# A minibinder for a Saccharopolyspora sigma24 family protein

The starting design is an 80-residue helical minibinder set against the C-terminal region of its target, a DNA-directed RNA polymerase specialized sigma24 family protein from Saccharopolyspora. All structures and outcomes here are computed predictions, untested by experiment.

Target sequence: MTTTPPPAEDAINESATAPLVPEQATPQSSETTTWEDIEEVRREHDPVRQATRATELINECRRRVTELAALRRNAIERAHRVNGMTYADVADSLGITKGRIAQIRNGRTEQN

Starting design: SEKNEKKAIKFVKKINKQINAIEKSGYKDAAQKVQDAAAEPMSELLPKGDDEFTPKELDKRIKKAQKLIDKEIKKYLAAA

Predicted complex (target, then binder):
């Protein structure tokens, strides 16, 4: 849960206890593309830097889609293998067709 | 049966390869539309619950699916 960044620096009052808590706020590429990142690109006045940063974010979004597609495929297989659902049961539970399940399982897992 | 399932999967893989090729050629919207259109013909190849197709019935359904999907490919590539 990322908070709207408050411009106030009030959190430092907790530093009275020397902030020993390691902050795991460092973005991983799979989680950091947000509307905030897009707004930062929108505000960039240098067109080369703007295009460069936009391209980086586009690549990150593509990687996120690829990762989610792989997770979806693995979850479908686990629902079948571990939970004993037929693939038709999985399709019904997900609100998609058996044919779409077959596509996901057999080489159309990258997007959509 | 496992034999029927393998044949249906082989067909699905063949069609997915064609769709992937359309996408790699730069026609991503057409590839998506063909994928969407192919889902129902592919569903007809897969038994619902306990139903099993005879091998001849599966072959008939594969031929029907192939014709429908080829038509969609032609349609959406012509529009691309």
């Amino acid at each position: 849960m990322t908070t709207t960044p408050p411009p106030a620096e009030d959190a430092i009052n907790e530093s009275a206890t020397a902030p020993l808590v390691p902050e795991q706020a460092t973005p991983q590429s799979s989680e950091t593309t947000t509307w905030e990142d897009i707004e930062e690109v929108r505000r960039e006045h240098d067109p080369v830097r703007q295009a460069t940063r936009a391209t980086e974010l586009i690549n990150e979004c593509r990687r996120r889609v690829t990762e989610l597609a792989a997770l979806r495929r693995n979850a479908i297989e686990r629902a079948h293998r571990v939970n004993g659902m037929t693939y038709a049961d999985v399709a019904d539970s997900l609100g998609i067709t058996k044919g779409r399940i077959a596509q996901i399982r057999n080489g159309r897992t990258e997007q959509n | 049966s496992e034999k029927n399932e393998k044949k249906a999967i082989k067909f699905v893989k063949k069609i997915n390869k064609q769709i992937n090729a359309i996408e790699k050629s730069g026609y991503k919207d057409a590839a998506q539309k063909v994928q969407d259109a192919a889902a129902e013909p592919m569903s007809e190849l897969l038994p619902k619950g306990d139903d099993e197709f005879t091998p001849k019935e599966l072959d008939k359904r594969i031929k029907k699916a192939q014709k429908l999907i080829d038509k969609e490919i032609k349609k959406y590539l012509a529009a691309a």

On the binder's first helix, Val12 lies against target Ala102 and Asn106, while Asn16, Ile19, Asn20 and Glu23 gather around target Arg108. From the second helix, Gln35 also hydrogen-bonds to that arginine, and Met42 rests on target Gln103. Binder Ser43 and the loop residue Leu46 meet target Lys98. Each mutant changes the binder and is compared with the incumbent, the best design so far, from which it is made.

## Leu46Tyr

Leu46Tyr is predicted to be strongly deleterious. The leucine lies against target Lys98 and hydrogen-bonds to it through its backbone. With the larger tyrosine, the binder has no reliable placement, so no new contacts explain the loss.

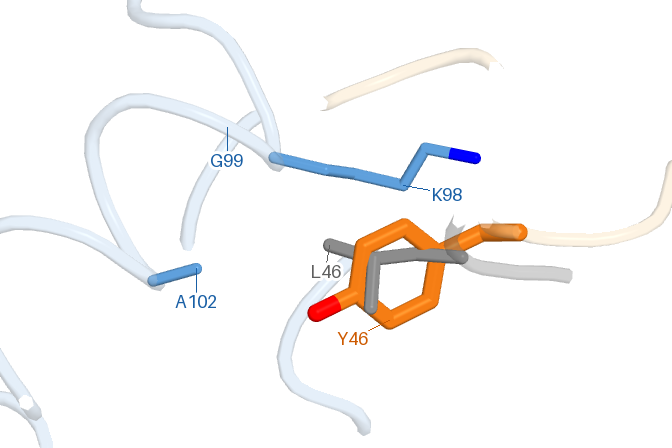
Leu46Tyr overlaid on the incumbent's pose near target Lys98, Gly99 and Ala102, with the old side chain gray, the new one orange and target residues blue. These views use one predicted model apiece and draw its polar contacts as dashes; the discussion ignores those that don't recur across predictions.

## Lys48Asp

Lys48Asp reduces predicted binding. The binder's loop lysine only grazes target Lys98. An acid might seem a better neighbor for that positive charge, but the modelled complex is too uncertain to show any pairing.

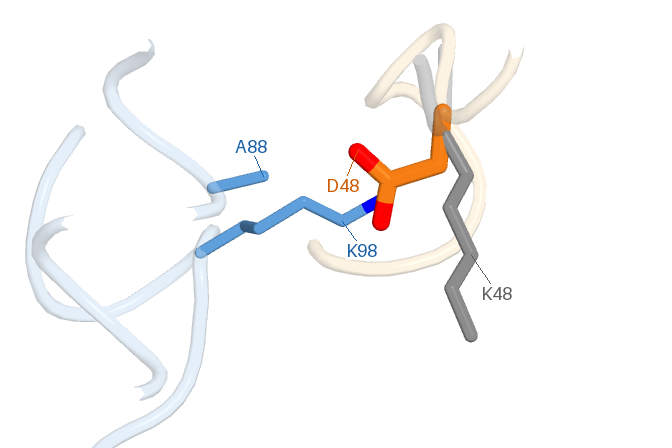
Lys48Asp overlaid on the incumbent's pose, with target Ala88 and Lys98.

## Ile9Asp

Ile9Asp is computed to be unfavorable. The isoleucine, on the first helix, makes only glancing contact with target Asn106. Aspartate is a poorer helix former, but without a dependable structure for the mutant, the cause remains open.

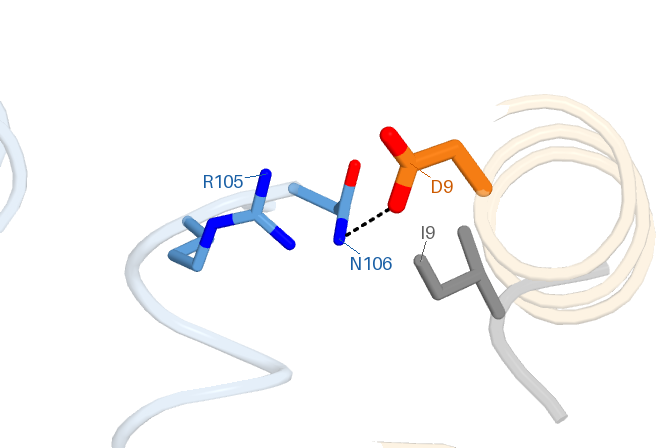
Ile9Asp beside target Arg105 and Asn106.

## Asn20Asp + Gln35Glu + Ala39Asp + Ser43Glu

Together, Asn20Asp + Gln35Glu + Ala39Asp + Ser43Glu is predicted to diminish binding sharply. In the incumbent, Asn20 and Gln35 hydrogen-bond to target Arg108, and Ser43 to the backbone of target Gly99. The mutant finds no convincing fit, suggesting that negative charge alone does not satisfy this basic surface.

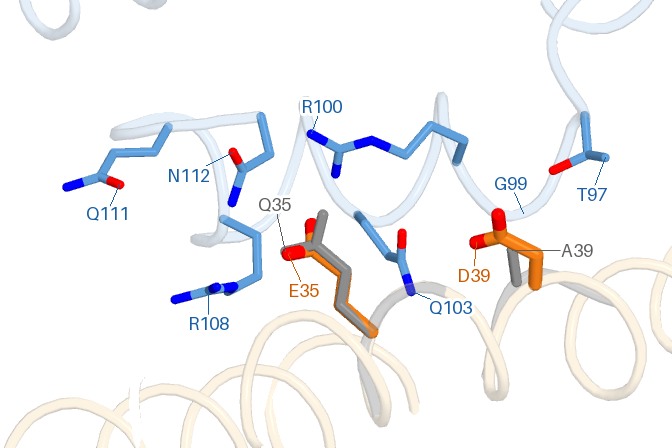
Gln35Glu and Ala39Asp overlaid on the incumbent's pose, near target Arg100, Gln103 and Arg108.

## Gln35Met + Leu46Tyr

Predicted binding is greatly reduced by Gln35Met + Leu46Tyr. Methionine lacks the amide that bonds to target Arg108, and the mutant's position is unresolved. Since the tyrosine is already costly alone, the methionine's share is unknown.

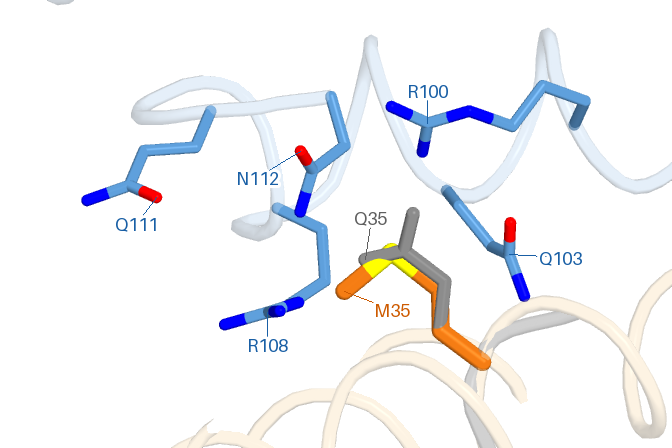
Gln35Met overlaid on the incumbent's pose, near target Arg100, Gln103 and Arg108.

## Ala39Thr

Ala39Thr is computed to be highly unfavorable. This second-helix alanine brushes target Thr97, Gly99, Arg100 and Gln103. Threonine branches close to the backbone and may fit poorly or weaken the helix, though no trustworthy complex is available to confirm either idea.

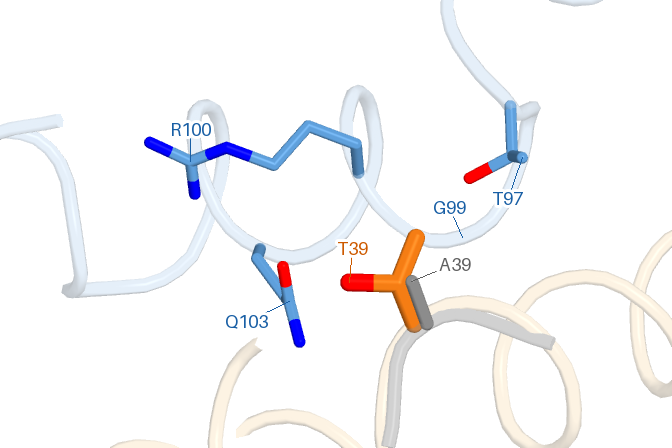
Ala39Thr overlaid on the incumbent's pose, with target Thr97, Gly99, Arg100 and Gln103.

## Gln32Glu + Gln35Glu + Pro41Tyr + Ala65Val

The combination Gln32Glu + Gln35Glu + Pro41Tyr + Ala65Val is predicted to be severely deleterious. Binder Gln32 skims target Asn112, while binder Pro41 and Ala65 make no lasting target contact. Only Gln35 is closely engaged, but the mutant cannot be placed with confidence, and effects on the binder's fold are also possible.

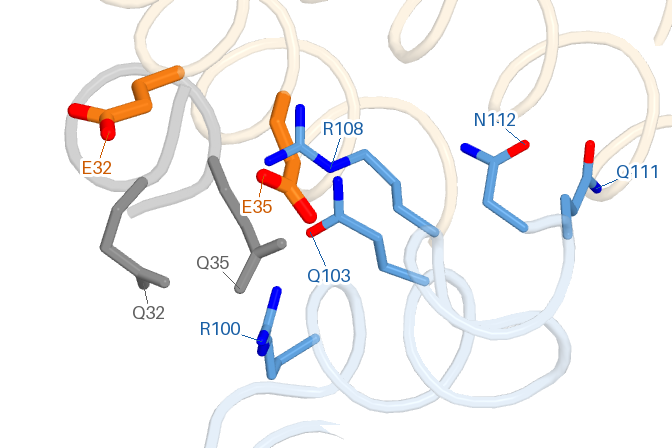
Gln35Glu and Gln32Glu near target Arg100, Arg108 and Asn112.

## Lys13Gln

With Lys13Gln, predicted binding is reduced, and the starting design remains the incumbent. The lysine rests on target Asn106. The shorter glutamine may cover it less well, although the new arrangement is uncertain.

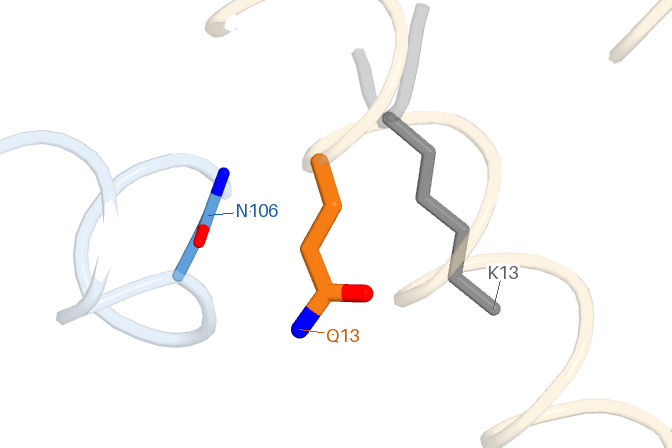
Lys13Gln beside target Asn106.

## Ile9Asp + Lys28Tyr + Ala39Lys + Lys48Asp

Ile9Asp + Lys28Tyr + Ala39Lys + Lys48Asp is predicted to boost binding, and all four changes carry forward. Where the old residues made marginal contact, Asp9 forms a salt bridge with target Arg105 and a hydrogen bond to Asn106, and Asp48 pairs with target Lys98. Binder Ser43 adds a backbone hydrogen bond to that lysine. Binder Tyr28 has no persistent partner, and Lys39 lies against target Arg100 despite their like charges.

The salt bridges are a plausible source of the gain, yet each aspartate is unfavorable alone in the starting design. The credit therefore belongs to the combination.

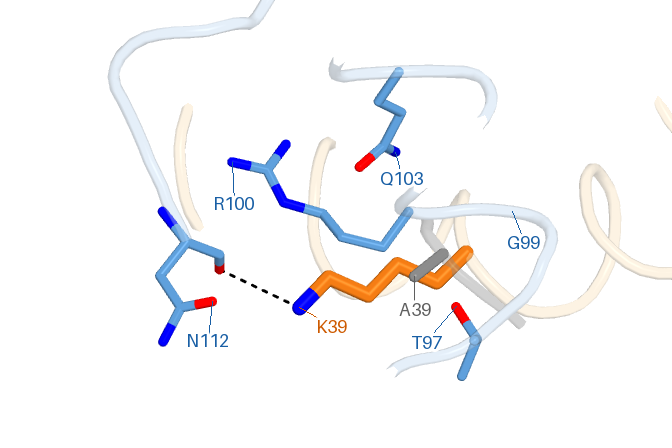
Ala39Lys near target Thr97, Gly99, Arg100 and Gln103.

## Glu5Gln + Glu23Lys

Glu5Gln + Glu23Lys greatly reduces predicted binding. In the incumbent, Glu5 hydrogen-bonds to target His80 and Glu23 forms a salt bridge with target Arg108. The mutant has no well-defined placement. Charge reversal beside the arginine is a likely cause, though it is not tested separately.

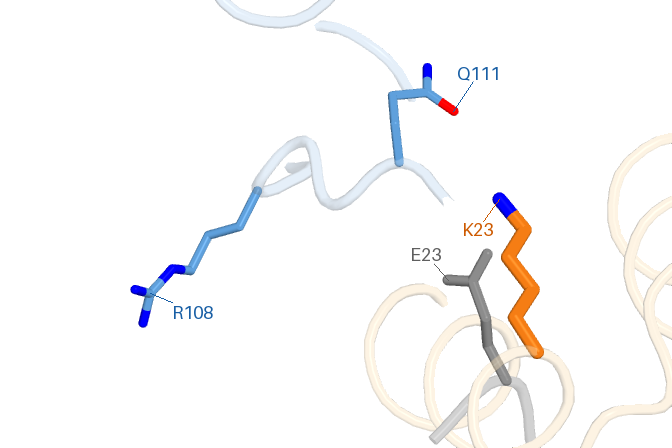
Glu23Lys beside target Arg108 and Gln111.

## Glu5Tyr + Ile19Tyr

The pair Glu5Tyr + Ile19Tyr is computed to be very unfavorable. Aromatic rings replace the acid that bonds to target His80 and the isoleucine that supports target Arg108. Crowding around the arginine is conceivable, but the prediction is too unsure to show it.

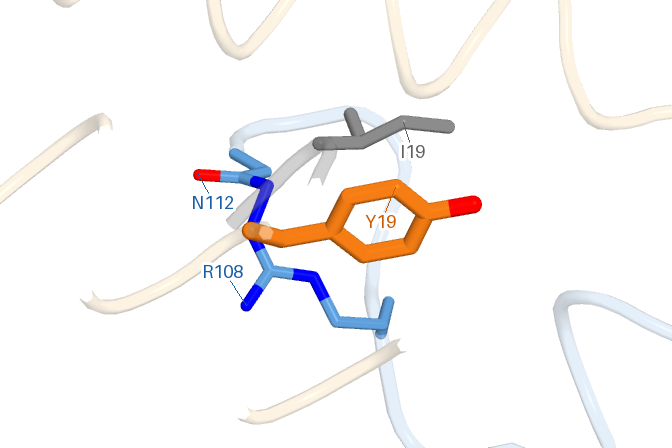
Ile19Tyr beside target Arg108 and Asn112.

## Asp9Thr + Ile19Asp + Glu23Thr + Gln35Leu

Asp9Thr + Ile19Asp + Glu23Thr + Gln35Leu is predicted to diminish binding drastically. It removes the acids paired with target Arg105 and Arg108, along with the isoleucine and glutamine flanking the latter. No credible complex emerges, consistent with the loss of much of the polar network.

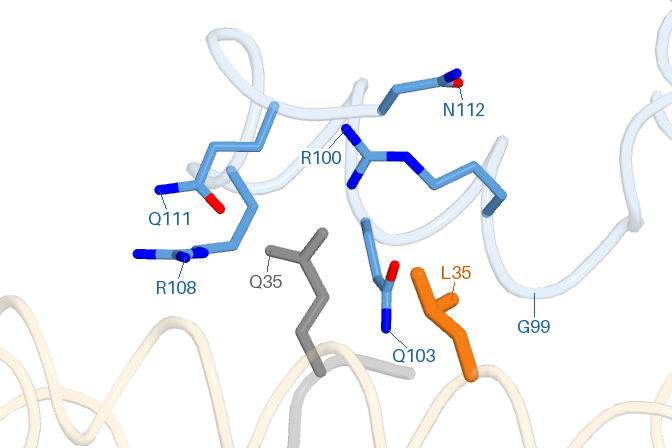
Gln35Leu overlaid on the incumbent's pose, near target Arg100, Gln103 and Arg108.

## Leu46Tyr in the current incumbent

Leu46Tyr is predicted to be strongly beneficial here, and it joins the incumbent. The tyrosine keeps the backbone hydrogen bond to target Lys98, while its packing shifts from that lysine to target Ala102. Elsewhere, binder Asn20 settles against target Arg108 and gains hydrogen bonds to Thr109.

The same change is strongly deleterious in the starting design, so its value depends on its surroundings. Perhaps the salt bridges from binder Asp9 and Asp48 hold the partners in a position that accommodates the ring.

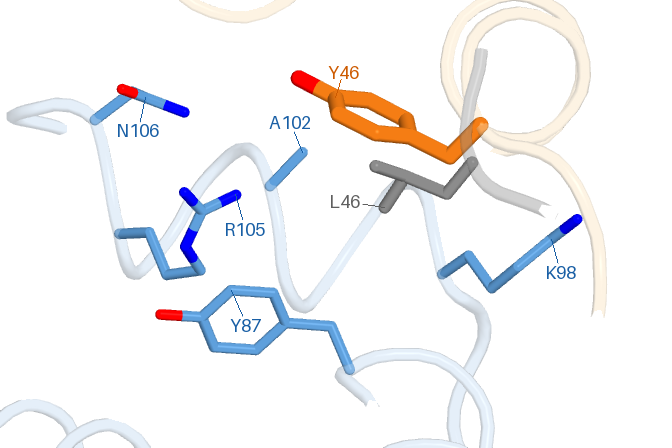
Leu46Tyr among target Tyr87, Lys98, Ala102, Arg105 and Asn106.

## Asn20Asp + Lys39Ser + Ser43Asp + Arg61Lys

For Asn20Asp + Lys39Ser + Ser43Asp + Arg61Lys, predicted binding is much reduced. Binder Asp20, Asp43 and the unchanged Asp36 gain salt bridges to target Arg108, Lys98 and Arg100, respectively. Ser39 hydrogen-bonds to target Thr97, and binder position 61 stays out of steady contact.

However, position 20 loses its hydrogen bonds to target Gly107 and Thr109, as do Asp9 to target Asn106 and Asn16 to the backbone of target Gln103. The asparagine side chain can donate hydrogen bonds and aspartate cannot, so the added charge pairs may be poor compensation for a grip on the target's backbone.

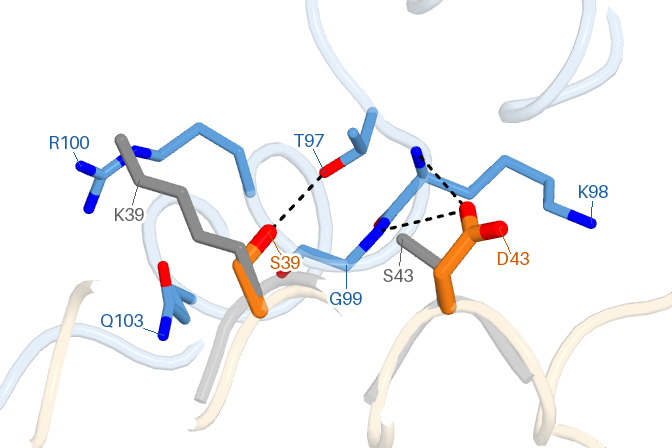
Ser43Asp and Lys39Ser near target Thr97, Lys98, Gly99 and Arg100.

## Ile19Thr + Lys39Ala

Ile19Thr + Lys39Ala improves predicted binding, and both changes are kept. Threonine lies against target Arg108 as isoleucine did, while the restored alanine removes a positive charge beside target Arg100. Binder Glu23 now reaches target Gln111 and Asn112, and Tyr28 meets target Arg62, although Ser43 lets go of target Lys98. Relief of repulsion may contribute, but neither change is isolated.

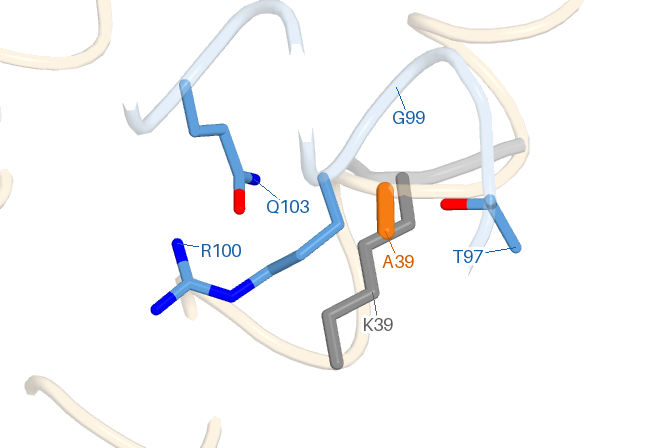
Lys39Ala with target Thr97, Gly99, Arg100 and Gln103.

## Thr19Ile + Gln35Glu

Thr19Ile + Gln35Glu is computed to be unfavorable, so the incumbent stands. Position 19 still touches target Arg108. Where Gln35 hydrogen-bonds to that arginine, Glu35 forms salt bridges with it and with target Arg100, but also approaches the negative charge of target Glu110. Binder Lys13 loses contact with target Asn106, and Glu23 and Tyr28 with target Asn112. The repulsion and these losses may outweigh the new pairs.

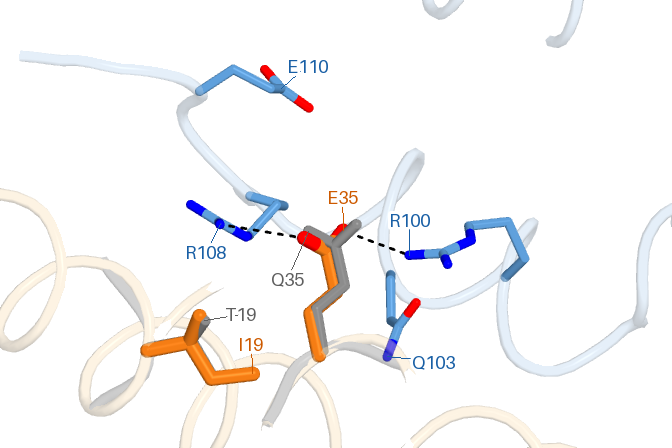
Gln35Glu and Thr19Ile with target Arg100, Gln103, Arg108 and Glu110.

## The final design

The best design of the series carries Ile9Asp + Ile19Thr + Lys28Tyr + Leu46Tyr + Lys48Asp. Its predicted binding is greatly improved over the start, and its interface is modelled with confidence.

Final design: SEKNEKKADKFVKKINKQTNAIEKSGYYDAAQKVQDAAAEPMSELYPDGDDEFTPKELDKRIKKAQKLIDKEIKKYLAAA

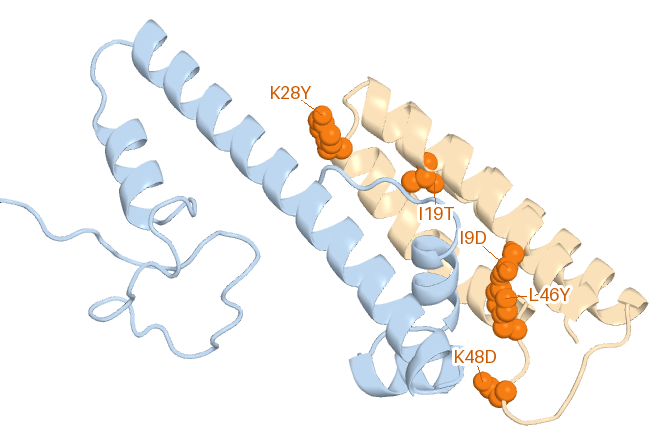
The final complex, with the target pale blue, the binder pale orange and side chains that differ from the start as orange spheres.

## What the target wants from a binder

The predictions favor a mostly polar cradle for target Arg108: neutral amides at binder positions 16, 20 and 35, an acid at 23, and a compact threonine or isoleucine at 19. Binder Asn16 and Asn20 also hold the target's backbone. Packing comes from binder Val12 and Lys13 at target Asn106, Met42 at target Gln103, and Tyr28 at target Arg62 and Asn112.

Aspartates at binder positions 9 and 48 complement target Arg105 and Lys98, and tyrosine at 46 covers target Lys98 and Ala102. These are favored in combination, since each alone lowers the starting design's predicted binding. Near target Gly99, the best design keeps small side chains, alanine at 39 and serine at 43.

The predictions disfavor threonine at 39 and glutamine at 13, at least in the starting design, along with mutants that include lysine at 23 or tyrosine at 19. They also warn against adding acids simply because the site is basic. Every mutant with an acid at binder position 20, 35 or 43 has reduced predicted binding, even when new salt bridges form.